# Side-chain swaps in a minibinder against a MazG domain protein

The target was an Actinomycetes protein containing the putative catalytic core domain of the NTP pyrophosphohydrolase MazG. Its binding site consisted of a largely helical surface and an adjoining loop, and the binder was a three-helix miniprotein of 89 residues.

Target sequence: MTSTPAEDSALWATARRSAAALDAANGTGPHETALRLIKLSEEVGEVHQAYIGMTGQNPRKGVTHDRSDVAAELCDVIITAATALHLFTDDPAGALEEHARRVGRRVTEWAPRSQSGA

Starting binder sequence: MTEEEAKKNLALALELLALMGAFTAATQKYFADKAAGDPNANKKYRKWLEKQKKKVEKLLKKASKKDKQLRGAIKKSIKQIEENLDLIQ

Predicted structure:
């Protein structure tokens, strides 16, 4: 039978261990929170950089990156976001899964307006 | 660490976070300019990157030498700006 994907997934196992290590090393105060969000910004920048490198904008260097470089950086964004999410919810994997289902319903229903839960 | 030092360190980290957001927005504008066929897209983005680098370098001067994590993050941002400058000639 299937186990709970979030608990068994490499993504959430890695994000949980990374968050725990950072918590142990640096705490979870506002300064550390800012640094984890800065890290996410860095990873998004790496996605952009890899994509620019695919376009050959520097004639002396030519094309310096490919699709797999962009894909790897997107994976790092996902892992970094999952790690940072531990600062904002006690159930990061559940929060993402719930959000993804909400987005999925909107896509399936051809852009219906969602009612905010209050 | 004193309360005043902690407040300064946090303010600098939040300033870096805001600068990184501006960097993301400028890069997305560069993508839009390229997609629109703007022949000056590389020139405009290079000029923006040079200004951004100066802002981030000023932040490094303000950051406490004791705050190794923030200084490391600032240096990474500078390097990333330099790499983008190098990728667009």
């Amino acid at each position: 039978m299937t186990s709970t994907p979030a608990e068994d997934s490499a993504l959430w196992a890695t994000a949980r261990r990374s968050a725990a290590a950072l918590d142990a090393a640096n705490g979870t105060g506002p300064h550390e929170t800012a640094l984890r969000l800065i890290k996410l910004s860095e990873e998004v920048g790496e996605v952009h950089q890899a994509y620019i490198g695919m376009t050959g904008q520097n004639p002396r260097k030519g094309v310096t990156h490919d699709r797999s470089d962009v894909a790897a950086e997107l994976c790092d964004v996902i892992i970094t976001a999952a790690t940072a999410l531990h600062l904002f919810t006690d159930d990061p994997a559940g929060a993402l899964e719930e959000h993804a289902r909400r987005v999925g319903r909107r896509v399936t229903e051809w852009a219906p307006r969602s009612q905010s839960g209050a | 660490m004193t309360e005043e030092e902690a407040k300064k360190n946090l303010a600098l980290a939040l300033e870096l976070l805001a600068l990184m957001g501006a960097f993301t927005a400028a890069t997305q504008k560069y993508f839009a300019d390229k997609a629109a066929g703007d022949p000056n897209a590389n020139k405009k983005y290079r000029k923006w990157l040079e200004k951004q680098k100066k802002k981030v370098e000023k932040l490094l001067k303000k950051a406490s030498k004791k705050d190794k994590q923030l200084r490391g993050a600032i240096k990474k941002s500078i390097k990333q700006i330099e790499e983008n400058l190098d990728l667009i000639q």

On the target, L35, L37 and I38 formed a nonpolar patch near one end of the site, and H48, Y51 and I52 offered a packing surface near the other. The acidic E42 and E46 lay between them, while Q57, N58, R60 and K61 belonged to the loop. The binder met this surface mainly through its first and third helices.

Each trial applied one or more swaps to the parent, meaning the best design up to that point. All structures and outcomes came from computational modelling and scoring of the interface, with no experimental measurement.

## Trial 1: K76H

The swap K76H was predicted to be tolerated, leaving the design about level with the parent. In the binder's third helix, K76 had rested against target E42 while lying near the similarly charged target K39. Histidine kept the packing and removed the close pairing of positive charges, but this brought no evident gain, and the parent was retained.

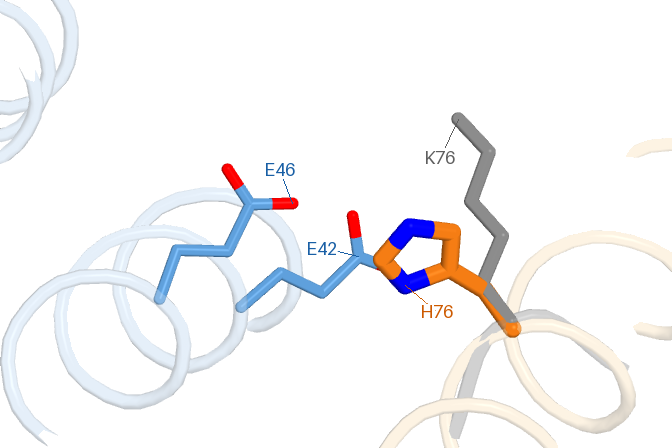
The K76H swap beside target E42 and E46, with the old side chain in gray, the new one in orange and target residues in blue. The close-ups each come from a single predicted structure, whose polar contacts are dashed; some don't hold up in repeat predictions, and the text doesn't count them.

## Trial 2: A73H

With A73H, the design came out ahead in the prediction. The alanine, in the third helix, had scarcely reached target L35, I38 and E42, whereas histidine packed against I38 and E42 and hydrogen-bonded to the latter. The larger, polar ring probably filled an underused space where nonpolar and acidic surfaces met.

Nearby, binder K76 exchanged its proximity to target K39 for a salt bridge with target E46. Binder L70 also settled against target L35, and binder Y30 gained a hydrogen bond to target Q57. A73H was carried forward.

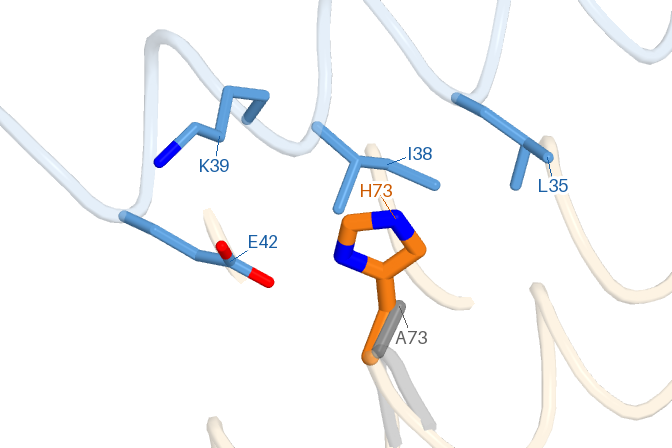
The A73H swap with target L35, I38, K39 and E42.

## Trial 3: L12D, Q28L and D33E

Together, L12D, Q28L and D33E underperformed the parent by a wide margin in silico. All lay in the first helix, where positions 12 and 33 had no persistent target contact before or after. Binder Q28 had packed against target H48, which leucine only grazed, and the hydrogen bond from binder Y30 to target Q57 disappeared. These losses may have contributed, but no single swap could be blamed, and none was kept.

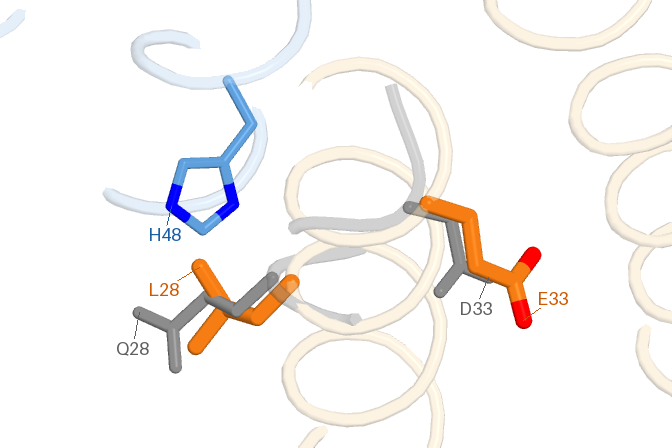
The Q28L and D33E swaps, shown with target H48.

## Trial 4: L16F, Q28V and I88V

The variant bearing L16F, Q28V and I88V was inferior by the score and was set aside. Phenylalanine at binder position 16 lay against target I38, as leucine had. Valine at 28, however, lost touch with target H48, and valine at 88, at the end of the third helix, only brushed target I52 and Q57 where isoleucine had packed against Q57. Binder K76 also moved its salt bridge from target E46 to E42 and again approached K39. The shorter reach of the valines was one plausible cause.

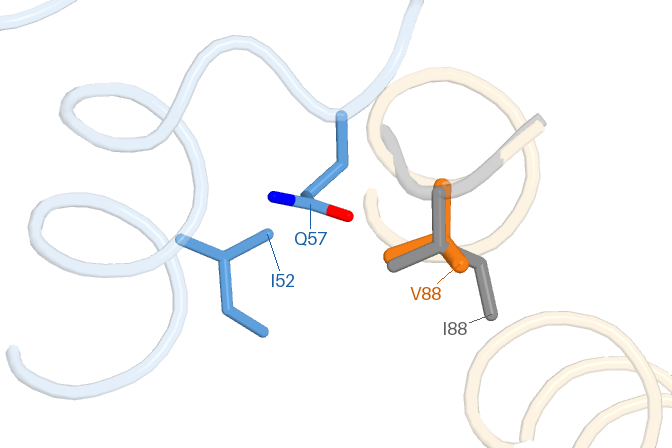
The I88V swap with target I52 and Q57.

## Trial 5: Q28G, Y45R and K76Q

Combining Q28G, Y45R and K76Q put the design behind in the prediction, so the parent stood. Glycine gave up the contact with target H48, and binder position 45, in the second helix, remained at the fringe of target I52. Glutamine at 76 still leaned on target E42 but, being neutral, could not preserve the salt bridge to E46. The lost charge pair or glycine's low helix propensity could have accounted for the decline.

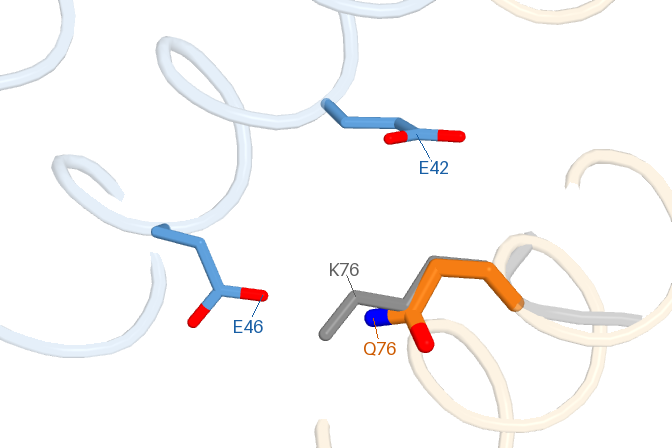
The K76Q swap with target E42 and E46.

## Trial 6: M20Q, A22E and Q69R

The design with M20Q, A22E and Q69R outperformed the parent in silico. In the first helix, M20 had packed against target S41 and E42; glutamine instead contacted I38 and S41 and hydrogen-bonded to the I38 backbone. Binder position 22 stayed clear of the target. In the third helix, arginine at 69 kept glutamine's contact with target L35, added packing and a hydrogen bond with N26, and formed a salt bridge with E32.

The new polar interactions around the target's nonpolar patch probably underlay the gain, although their shares could not be separated. All three swaps entered the parent.

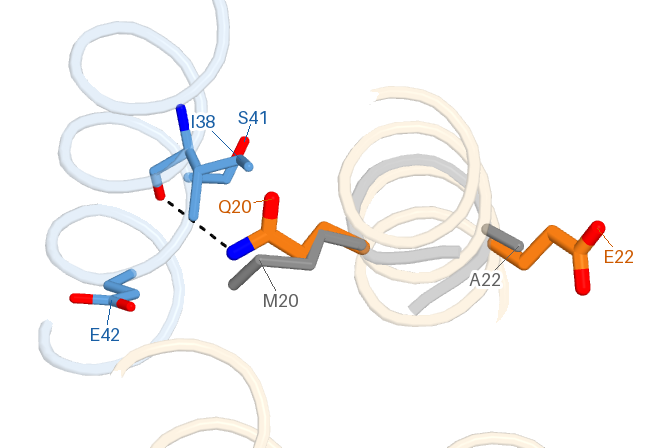
The M20Q and A22E swaps, shown with target I38, S41 and E42.

## Trial 7: Q20N, N42L and E83N

The set Q20N, N42L and E83N was predicted to be damaging and was not adopted. The shorter amide at binder position 20 hydrogen-bonded to target S41 but no longer reached I38. In the second helix, leucine at 42 replaced a hydrogen bond to target Q57 with simple packing. Asparagine at 83, in the third helix, still touched target Q49, yet neither it nor binder N84 hydrogen-bonded to that residue any longer. A thinner polar network was the likely cost.

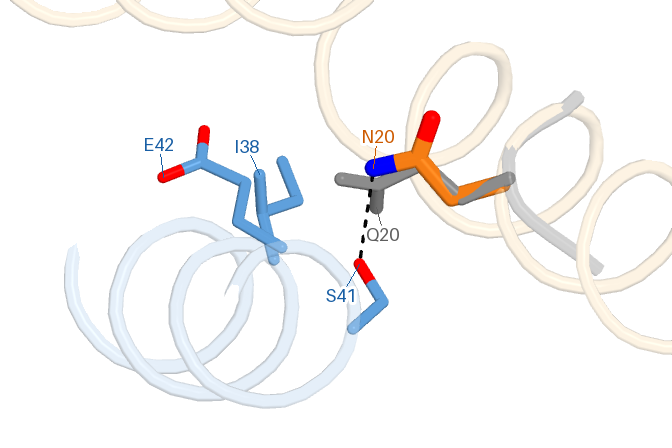
The Q20N swap with target I38, S41 and E42.

## Trial 8: L16P

On its own, L16P left the design far behind in the prediction. Proline still contacted target I38, but binder Q20 lost both its packing and its backbone hydrogen bond there, and binder R69 lost its hydrogen bond to target N26. Because proline lacks the amide hydrogen that a helical backbone needs, it probably distorted the first helix. Leucine was retained.

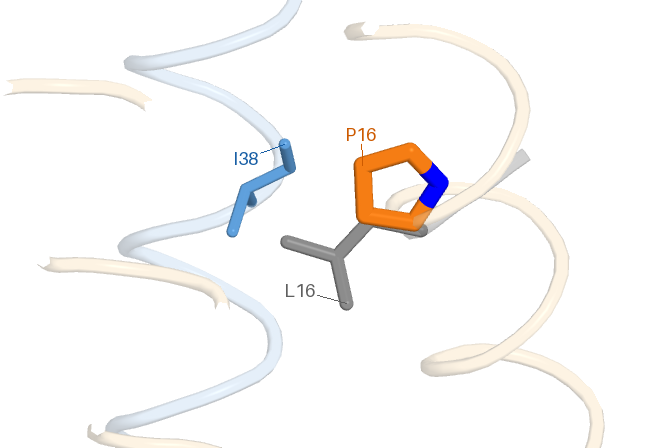
The L16P swap next to target I38.

## Trial 9: L16N and E83K

Pairing L16N with E83K gave a variant that underperformed in silico. Asparagine remained against target I38, a poor chemical match for a polar amide, and binder Q20 again lost its hold on that residue. Lysine at 83 removed the like-charge pairing with target E46 and kept the packing against Q49 without the hydrogen bond, while binder Q80 gained a backbone hydrogen bond to target Q49. This trial alone could not apportion the loss, and the parent was unchanged.

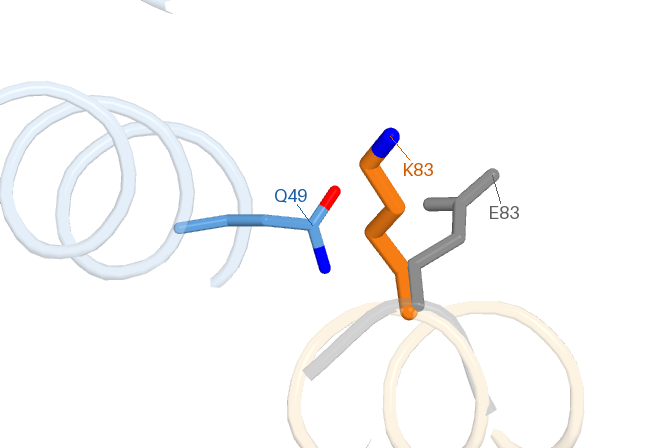
The E83K swap with target Q49.

## Trial 10: L10T, E83Y and I88S

By the score, the combination of L10T, E83Y and I88S was greatly inferior. Threonine at 10, in the first helix, touched target H31 in addition to P30, and tyrosine at 83 packed against target Q49 without hydrogen-bonding to it. Serine at 88 lost the contact with target Q57.

Although some contacts formed elsewhere, binder Y30 came away from target I52, and binder N42 and Q80 lost hydrogen bonds to target Q57 and E46, respectively. The pattern suggested a loosening near the target's loop, and the swaps were discarded.

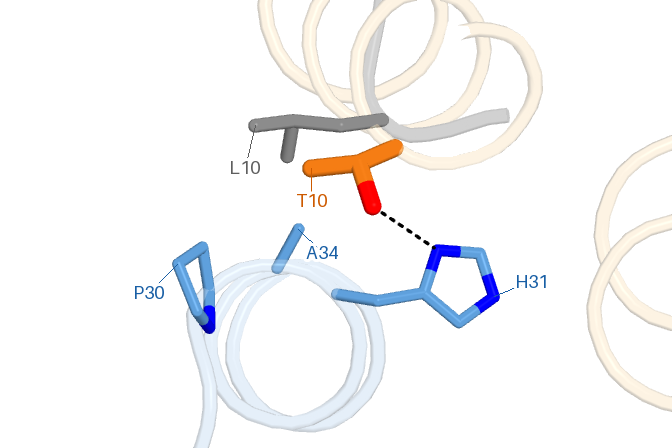
The L10T swap with target P30, H31 and A34.

## Trial 11: E83K

Tested alone, E83K was predicted to be tolerated, with no advantage that would displace the parent. Lysine again packed against target Q49, and binder Q80 gained its backbone hydrogen bond to that residue. This bond and the relief of repulsion from target E46 may have offset the loss of glutamate's hydrogen bond to Q49. By inference, L16N was the more likely liability in trial 9.

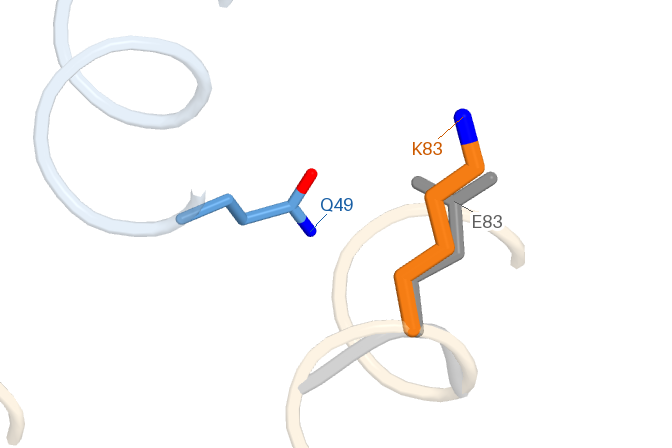
The E83K swap beside target Q49.

## Trial 12: I88Y

The single swap I88Y was predicted to be severely damaging. Tyrosine packed against target I52 instead of Q57, while binder Q80 traded its hydrogen bond to target E46 for a backbone one to Q49. Binder E83 also drew away from target E46 and stopped packing against Q49. The bulky ring apparently could not be housed without shifting this end of the third helix, and isoleucine stayed.

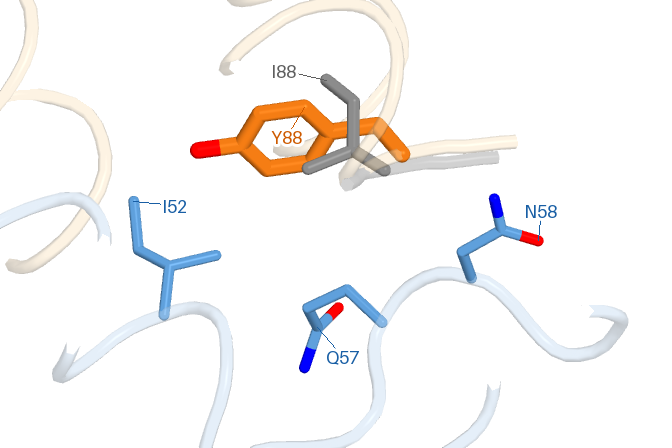
The I88Y swap with target I52, Q57 and N58.

## Trial 13: L87H

L87H came out behind the parent in the prediction and was dropped. Near the end of the third helix, leucine had lain across target Q49 and I52. Histidine preserved the Q49 contact and the main-chain hydrogen bond with target N58, and added a hydrogen bond to target T64. It lost the I52 packing, however, and binder N84 lost its hydrogen bond to target Q49. The new polar contact seemingly could not make up for leucine's nonpolar fit.

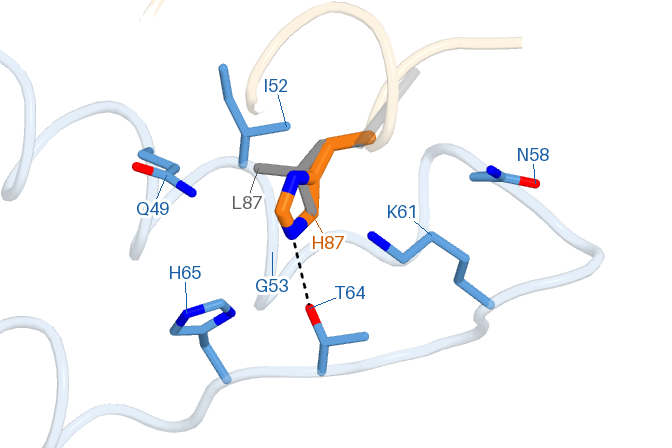
The L87H swap among target Q49, I52, G53, N58, K61, T64 and H65.

## Trial 14: E4A and Q28L

The variant with E4A and Q28L underperformed heavily in silico and was not kept. Neither first-helix position held a lasting target contact in this parent, and of the new residues only leucine came marginally within reach of target H48. Binder Q20 and R69 lost their hydrogen bonds to target I38 and N26, respectively, but the local contacts did not explain so large a decline. Q28L had also featured in trial 3, which made it suspect without isolating it.

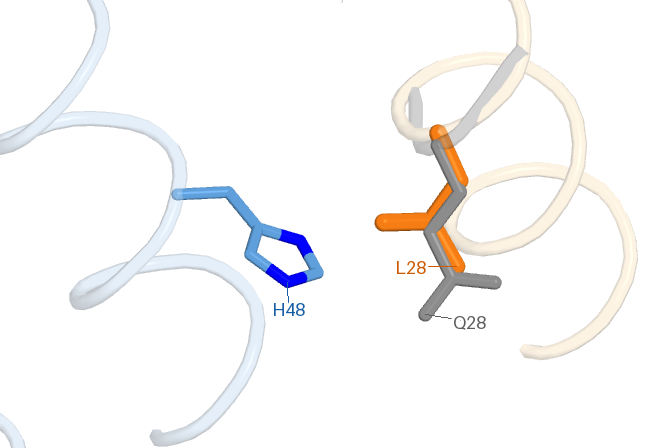
The Q28L swap with target H48.

## Trial 15: R69F

The R69F variant proved inferior by the score. Phenylalanine preserved the packing against target N26 and L35 but could supply neither the hydrogen bond to N26 nor the salt bridge to E32. Arginine's charged tip therefore appeared to matter beyond its bulk, and R69 remained in the parent.

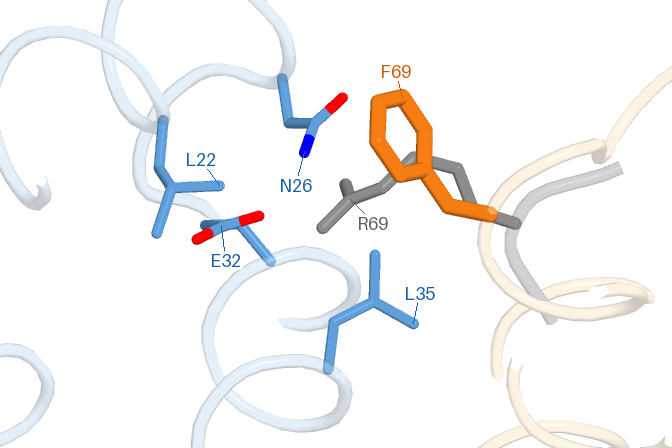
The R69F swap with target L22, N26, E32 and L35.

## Trial 16: M1P and L12D

M1P and L12D were together predicted to be advantageous, and both were carried forward. Neither the binder's N-terminal residue nor position 12 in its first helix engaged the target steadily, before or after. Binder D86 stopped packing against target K61 but kept its salt bridge, so the contacts offered no explanation for the gain. The result did suggest that L12D alone had not caused the decline in trial 3.

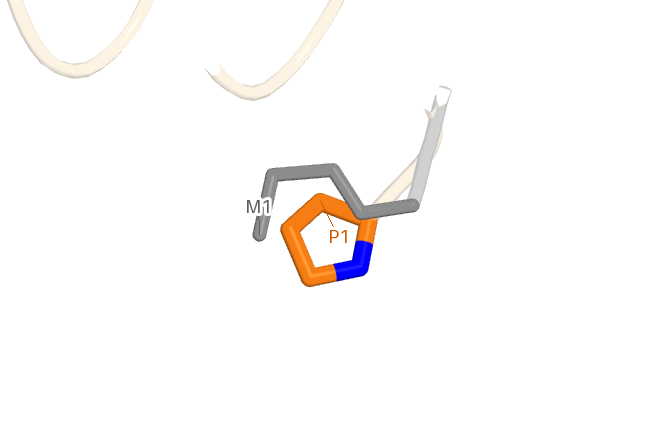
The M1P swap, with no target residue near enough to be drawn.

## The final design and the preferences of the target

The best design carried M1P, L12D, M20Q, A22E, Q69R and A73H. It was far superior to the starting design by the score, and its interface was predicted with confidence.

Final binder sequence: PTEEEAKKNLADALELLALQGEFTAATQKYFADKAAGDPNANKKYRKWLEKQKKKVEKLLKKASKKDKRLRGHIKKSIKQIEENLDLIQ

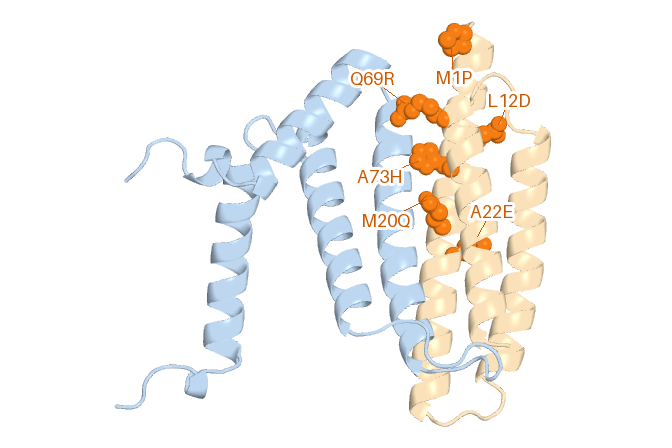
The final complex, with the target in pale blue, the binder in pale orange and side chains that differ from the start as orange spheres.

The predictions favored a binder that combined nonpolar packing with polar side chains long enough to reach their partners. Binder L16, L17 and L70 covered the patch around target L35 and I38, while binder T27, Y30, F31 and L87 covered the region of target H48 and I52. Single swaps supported histidine at binder position 73 against target I38 and E42, arginine at 69 against target N26 and E32, and aliphatic leucine and isoleucine at 87 and 88 beside the target's loop. Glutamine at binder position 20, asparagine at 42 and a lysine at 76 paired with target E46 had support only from combined swaps, and position 83 accepted either glutamate or lysine.

On the binder, the predictions disfavored proline, and probably a small polar residue, at 16, as well as phenylalanine at 69, histidine at 87 and tyrosine at 88. Every variant that replaced binder Q28 or shortened binder I88 also fell behind, although always in the company of other swaps.